The target is an ASCH domain-containing protein from Phycisphaerales.

Target sequence: MIHVAVVHKQYAELILAGEKTAELRLTKNRIVPFGRVHNNDTVYIKVASGPICAVAKVASIEAHEDLTPAKIRVLRKEVNDVVMGDSAFWNLKRTARYATVVYLKNIKPCDDGPDVSAARAANPRSAWLILER

Starting nanobody, numbered sequentially along the chain: QVQLVESGGGSAQPGGSLRLSCAVSGSIRNIVIVGWFRQAPGKQRELVARIFKLLGSINYADSVKGRFTISRDNGWNTVYLQSNSLKPEDSAVYYCNVLPYRASESSFKRYWGQGTQVTVSS

Predicted structure:
């Protein structure tokens, strides 16, 4: 399965630098990517309003549900050394109920990738796209 | 064999300037990031500036923004740091750093120079 994770430029930079090795999605509702990511899936990293810049494989996944602010504080301590979310991110997401932690392996630079225009047109607000093959 | 050789360090007065250079030699392909780090005595090595080749973006440490400028030649054989409006707090050993991706090993391999001393009188 092929995924495109849309991230802010600073997080794409951290992935390319080898500092950020996991991507985290915190949501109030059970929406993509929760329950939709599998080991060895391909993940393209796309800068918001910018290019695809990296590609990786999924090493492992953590899926958390029934989150509370207390559980989110625990999650932050456990994963933020590789997720590298800033304080604004964690504060914004403090009331999320679902988490997907996608650990990445085999990260490499990538200046091309799948055409996302149809998936973006269908879901213009989504920051995580799953491409059917 | 990859070698990074820094030059252009030395002594400066407060408010002065130095231009650091890093010559990148050997067989480097697929450069992802070039940059400068620095380490003052008793402190951890910290990022000063870096260029992301693919994205074209440049990061600066907050302490040097507006004063330092990172650049490189067209061939990515030389990386520069123009260091203006120097302060005593800028005194440190400055290290060139290059991060290539090695497709044959499916891995990144970080390279460091030997360092060049910058000393700004107090």

All structures and binding outcomes here come from computed predictions of the interface, and none has been measured.

## Round 1: F52N

F52N, in the nanobody's CDR2, is predicted to destabilize the complex severely. F52 lies against E13 and L16 on a target helix, whereas the asparagine variant cannot be placed on the target with confidence. A small polar amide is probably a poor substitute for the broad nonpolar face of the ring. The starting design remains the running best.

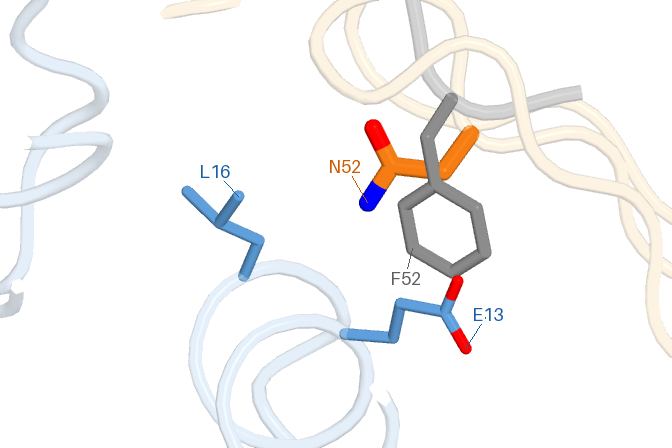
F52N beside target E13 and L16, with the old side chain in gray, the new one in orange and the target's residues in blue. Here and below, any dashes link polar atoms that lie close in one sampled model; a bond that most other predictions lack is treated as absent in the text.

## Round 2: L54P

For L54P, also in CDR2, the predicted effect is strongly negative. The leucine touches the target's C53, on a strand, and D111, in a loop. With proline there is no reliable model of the complex. Proline shortens the side chain's reach and restricts the backbone, and either could upset this part of CDR2.

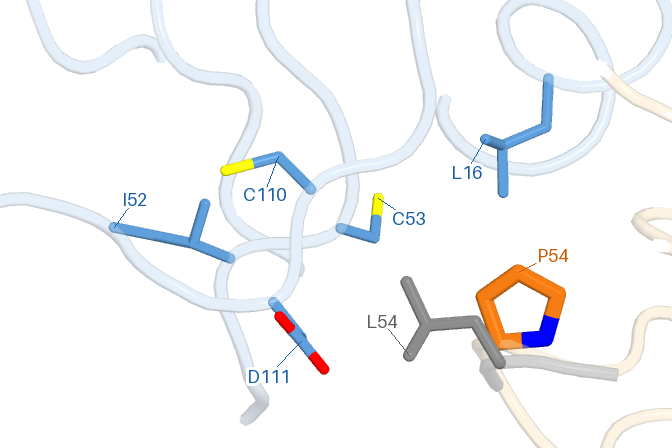
L54P with target L16, I52, C53, C110 and D111.

## Round 3: F108R

F108R in CDR3 is predicted to destabilize the complex greatly. F108 covers the target's loop residues I107, K108 and P109, and the arginine variant has no dependable binding mode. The mutation removes a ring suited to that surface and brings a positive charge toward the target's lysine, both plausible costs.

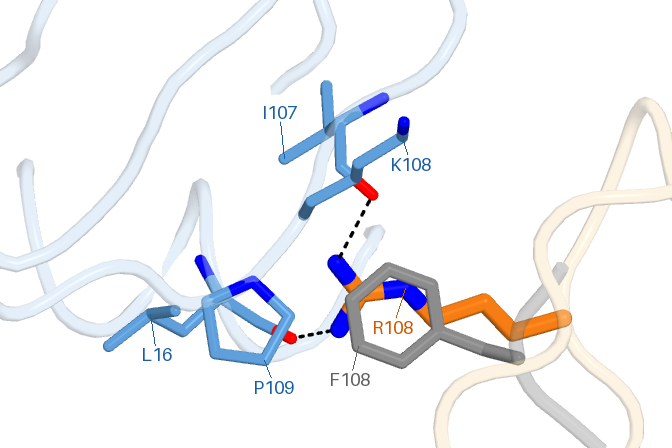
F108R with target L16, I107, K108 and P109.

## Round 4: S57K

Back in CDR2, S57K has a large negative predicted effect. S57 makes a hydrogen bond to the target's E13. Lysine might in principle pair with that glutamate, but the variant's placement is too uncertain to show any contact. It may be too long for a spot that serine already reaches, and the target's K9 is nearby.

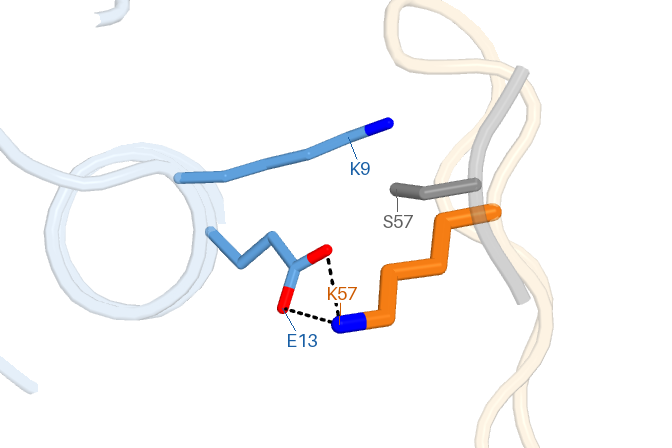
S57K near target K9 and E13.

## Round 5: Y101V

The CDR3 mutation Y101V is predicted to destabilize the complex heavily. Y101 rests against the target's K108 and P109, the same loop that the nanobody's F108 covers. With valine, no trustworthy complex emerges. Aromatic rings sit well against proline and the hydrocarbon stem of lysine, and valine is probably too short to do the same job.

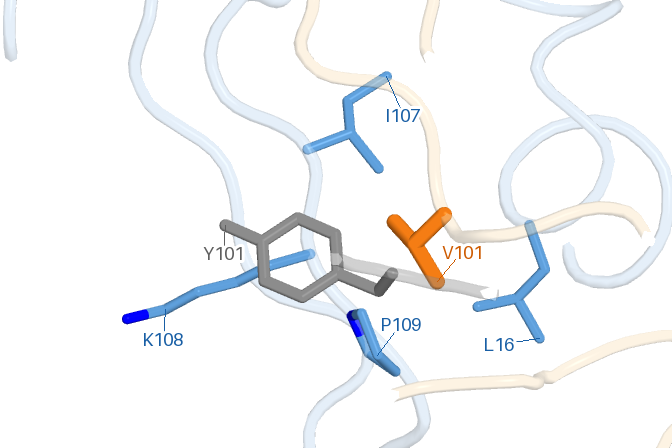
Y101V, laid onto the earlier design's pose, with target L16, I107, K108 and P109.

## Round 6: N59K

With N59K in CDR2, the predicted effect is sharply negative. N59 shares the target's E13 with the nanobody's S57, each making a hydrogen bond to it. The lysine variant does not settle into a credible position, so the contacts cannot say what fails. A complementary charge is apparently not enough by itself in this design.

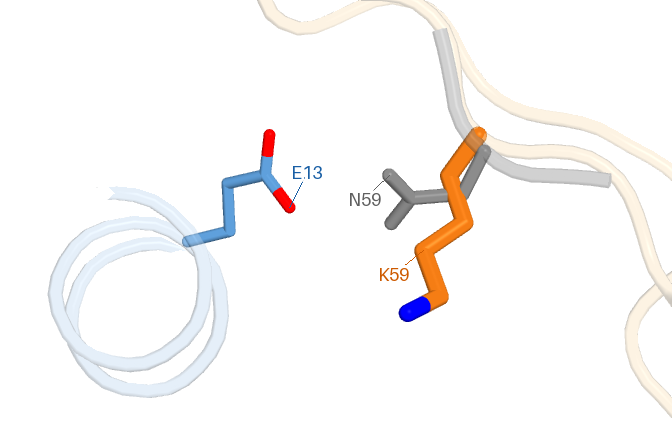
N59K next to target E13.

## Round 7: S57T

S57T is predicted to destabilize the complex by a wide margin. Threonine keeps the hydroxyl that serine offers to the target's E13 and adds only a methyl group, yet the model no longer docks the nanobody reliably. Crowding is one possibility, though there are no dependable new contacts to check it against.

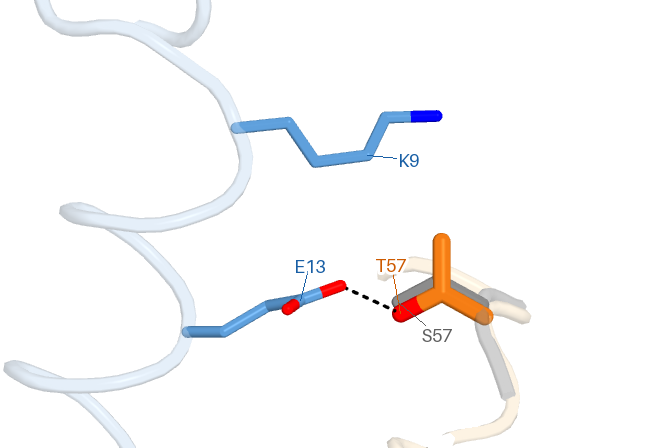
S57T alongside target K9 and E13.

## Round 8: L55M

L55M, in CDR2, gives a strongly negative predicted effect. L55 sits against the target's L16 and C53, where a helix meets a strand. The methionine variant leaves the binding mode unresolved. Since both side chains are hydrophobic, shape may be the issue, as methionine is longer, unbranched and more flexible.

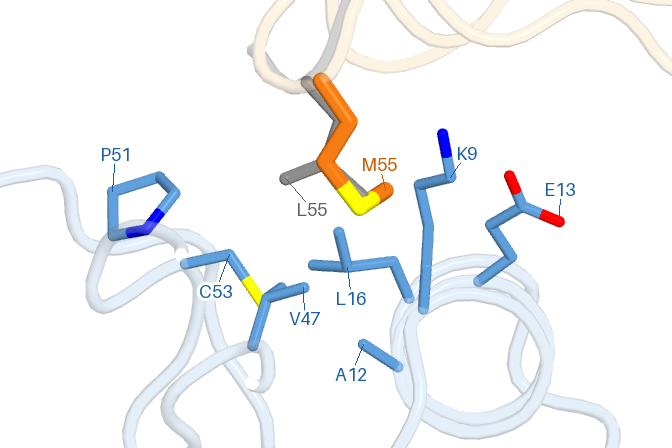
L55M among target K9, A12, E13, L16, V47, P51 and C53.

## Round 9: L55Y

L55Y is predicted to destabilize the complex drastically. Leucine's contacts with the target's L16 and C53 have no reliable counterpart, because the tyrosine variant cannot be positioned with any certainty. A large, flat ring with a polar tip may not fit between the helix and the strand. The running best is still the starting design.

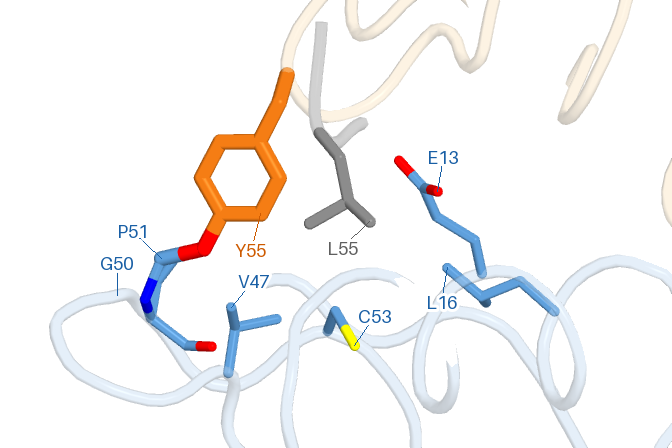
L55Y among target E13, L16, V47, G50, P51 and C53.

## Round 10: L55I

L55I is predicted to stabilize the complex, and it is carried into the running best. Isoleucine keeps leucine's contacts with the target's L16 and C53 and also reaches K9, A12 and E13 on the helix and V47 on a strand. Elsewhere, the nanobody's L54 gains the target's P109, while its R110 loses a hydrogen bond to the backbone of target A17.

Leucine and isoleucine are the same size, so the gain probably comes from shape. Branching closer to the backbone seems to fill this hollow better than leucine, methionine or tyrosine can.

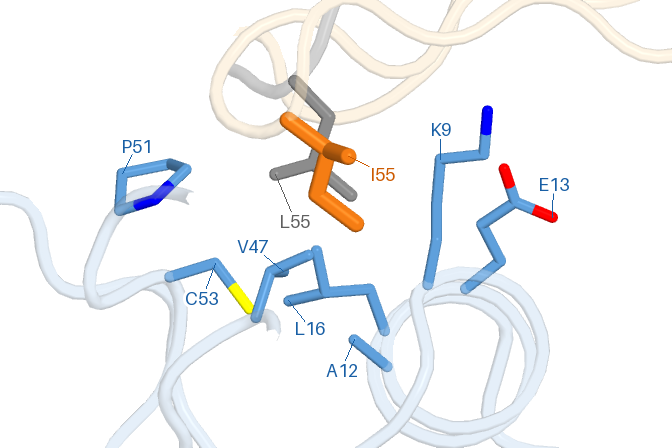
L55I among target K9, A12, E13, L16, V47, P51 and C53.

## Round 11: L54Q

On the I55 background, the predicted effect of L54Q is negative. Leucine touches the target's C53, P109 and D111, and glutamine retains C53 and P109 but lets go of D111. The nanobody's F108 also loses the target's K108. Taken with the proline result, this suggests that the position favors a nonpolar side chain with leucine's reach, so L54 stays.

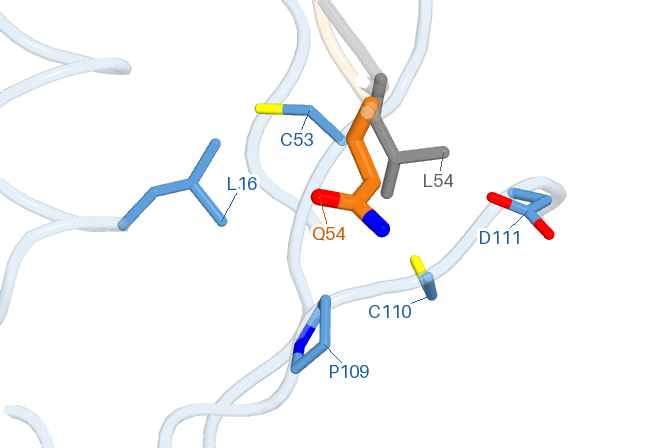
L54Q with target L16, C53, P109, C110 and D111.

## Round 12: S106N

S106N in CDR3 is predicted to destabilize the complex and is not kept. The serine has no consistent contact with the target, and the asparagine only grazes a target residue that happens also to be N106. So faint a contact does not explain the loss.

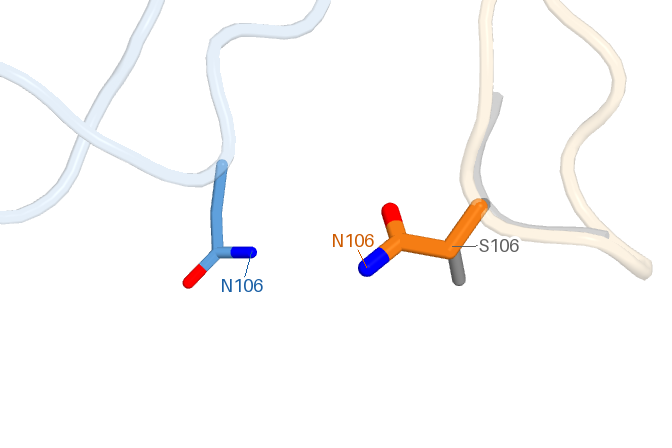
The nanobody's S106N near the target's N106.

## Round 13: I33L

I33L, in CDR1, has a negative predicted effect. Both side chains touch the target's A17, so the differences lie elsewhere. The nanobody's F52 regains target L16 and its L99 regains target A17, contacts that had lapsed since the start. However, its L54 loses target P109, and its I55 loses target K9 and A12. The altered branching may shift the nanobody enough to unseat I55, and I33 is retained.

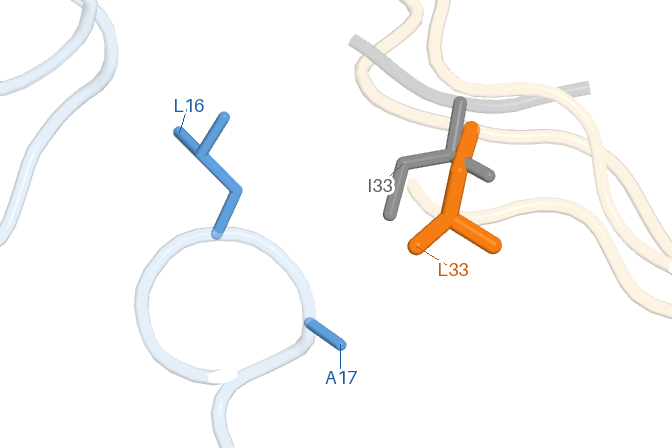
I33L against target L16 and A17.

## Round 14: N59S

N59S is predicted to destabilize the complex relative to the running best. Asparagine forms a hydrogen bond with the target's E13, whereas serine makes only marginal contact with it. The shorter side chain most likely cannot bring its hydroxyl close enough to the carboxylate.

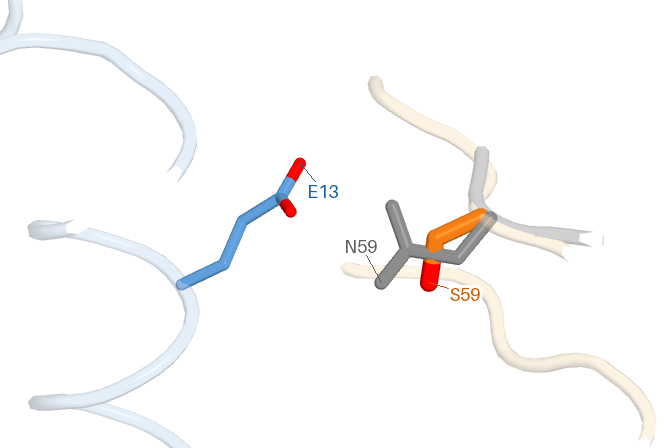
N59S next to target E13.

## Round 15: I55K

For I55K the predicted effect is negative and large. I55 nestles among the target's K9, A12, E13, L16, V47 and C53, and the lysine variant yields no convincing complex. Like methionine, lysine lacks the compact branched shape, and it would also put a charge into a largely nonpolar hollow beside the target's K9. The running best still carries L55I alone.

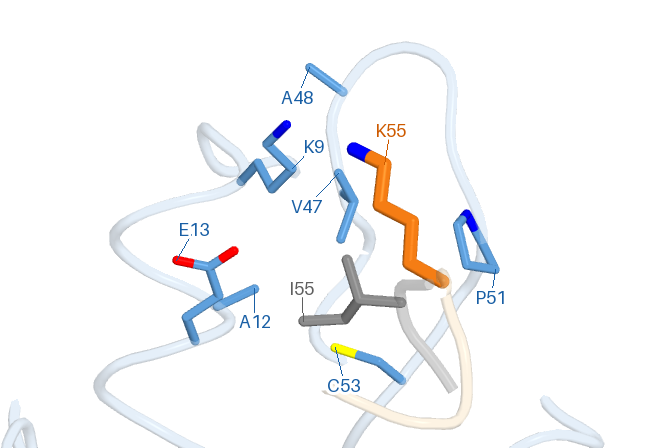
I55K, laid onto the earlier design's pose, with target K9, A12, E13, V47, A48, P51 and C53.

## Round 16: A103E

A103E in CDR3 is predicted to stabilize the complex, and it joins L55I in the running best. Neither alanine nor glutamate makes a lasting contact with the target, so the contacts offer no explanation. An effect on CDR3 conformation or longer-range electrostatics is conceivable, but that is conjecture.

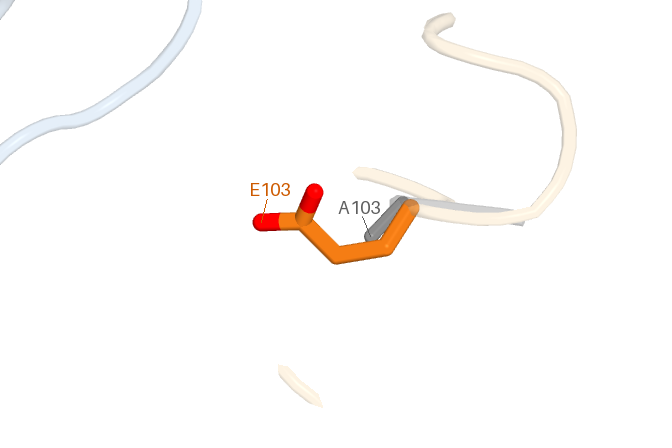
A103E, with no target residue close enough to be drawn.

## Round 17: N59R

The predicted effect of N59R is positive, and the running best takes it on. Asparagine's hydrogen bond to the target's E13 becomes a salt bridge. Arginine's flat guanidinium group is well suited to a carboxylate, which may explain why it does well where serine falls short and lysine fared badly. Lysine was tried before L55I and A103E were present, however, so the background could also account for that difference.

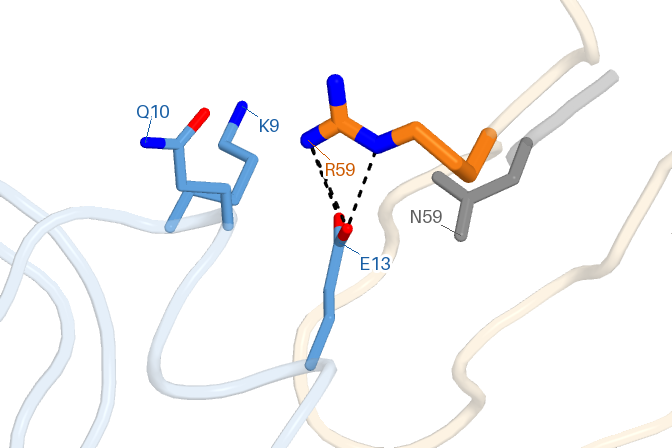
N59R with target K9, Q10 and E13.

## Round 18: S57T

Tried on the design carrying I55, R59 and E103, S57T is predicted to destabilize the complex, though less severely than in round 7. Serine here touches the target's K9 as well as hydrogen bonding to E13. Threonine keeps the hydrogen bond but loses K9, and so does the nanobody's I55, while its R59 gains some packing against E13. The extra methyl may disturb the close fit around the target's K9, in line with the poor showing of the still larger lysine. S57 stays.

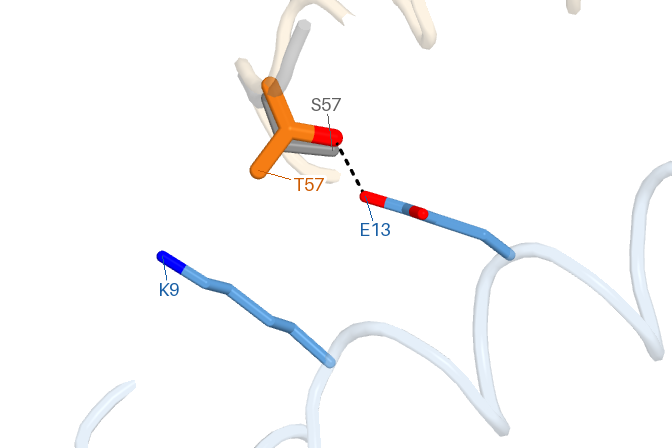
S57T alongside target K9 and E13.

## The final design and what the target wants

The best design overall combines L55I, N59R and A103E. It is modelled with a confident interface and is predicted to be far more stable in complex than the starting nanobody.

Final sequence: QVQLVESGGGSAQPGGSLRLSCAVSGSIRNIVIVGWFRQAPGKQRELVARIFKLIGSIRYADSVKGRFTISRDNGWNTVYLQSNSLKPEDSAVYYCNVLPYRESESSFKRYWGQGTQVTVSS

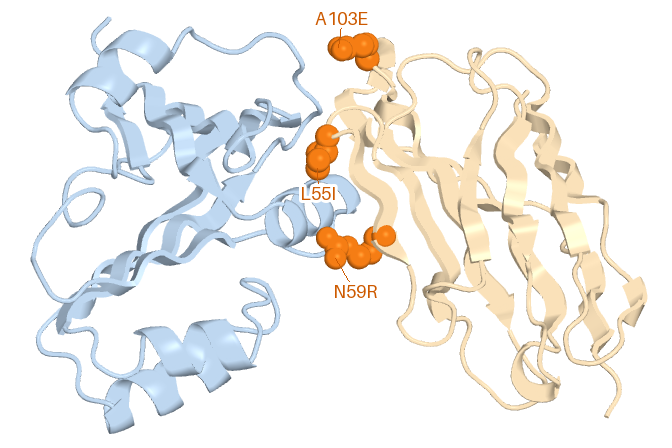
The whole final complex, with the target in pale blue, the nanobody in pale orange and the side chains that differ from the start as orange spheres.

The predictions favor a closely fitted CDR2. Nanobody position 55 wants isoleucine in the hollow between the target's helix and its V47 and C53. Leucine is less favorable there, and methionine, tyrosine and lysine much less so. Beside it, they favor leucine at 54, against the target's C53 and P109 to D111, and the F52 ring against the helix.

The target's E13 is the polar focus. It is best served by a small serine at nanobody position 57 and an arginine at 59, and lysine did poorly at both in the starting background. The nanobody's R50 also forms a salt bridge with target E19, although that position was never varied.

The target's K108 and P109 appear to want aromatic cover from the nanobody's Y101 and F108. In CDR1, isoleucine is preferred to leucine at 33, against target A17, while the untested V32 touches target L16 and P109. The predictions also favor glutamate at nanobody position 103 and serine at 106, for reasons the contacts do not reveal.

They argue against trading the interface rings for small or charged side chains, putting proline or glutamine at 54, and adding bulk at 57. Even conservative swaps deserve care, because moving or adding a single methyl group changes the predicted stability of this complex.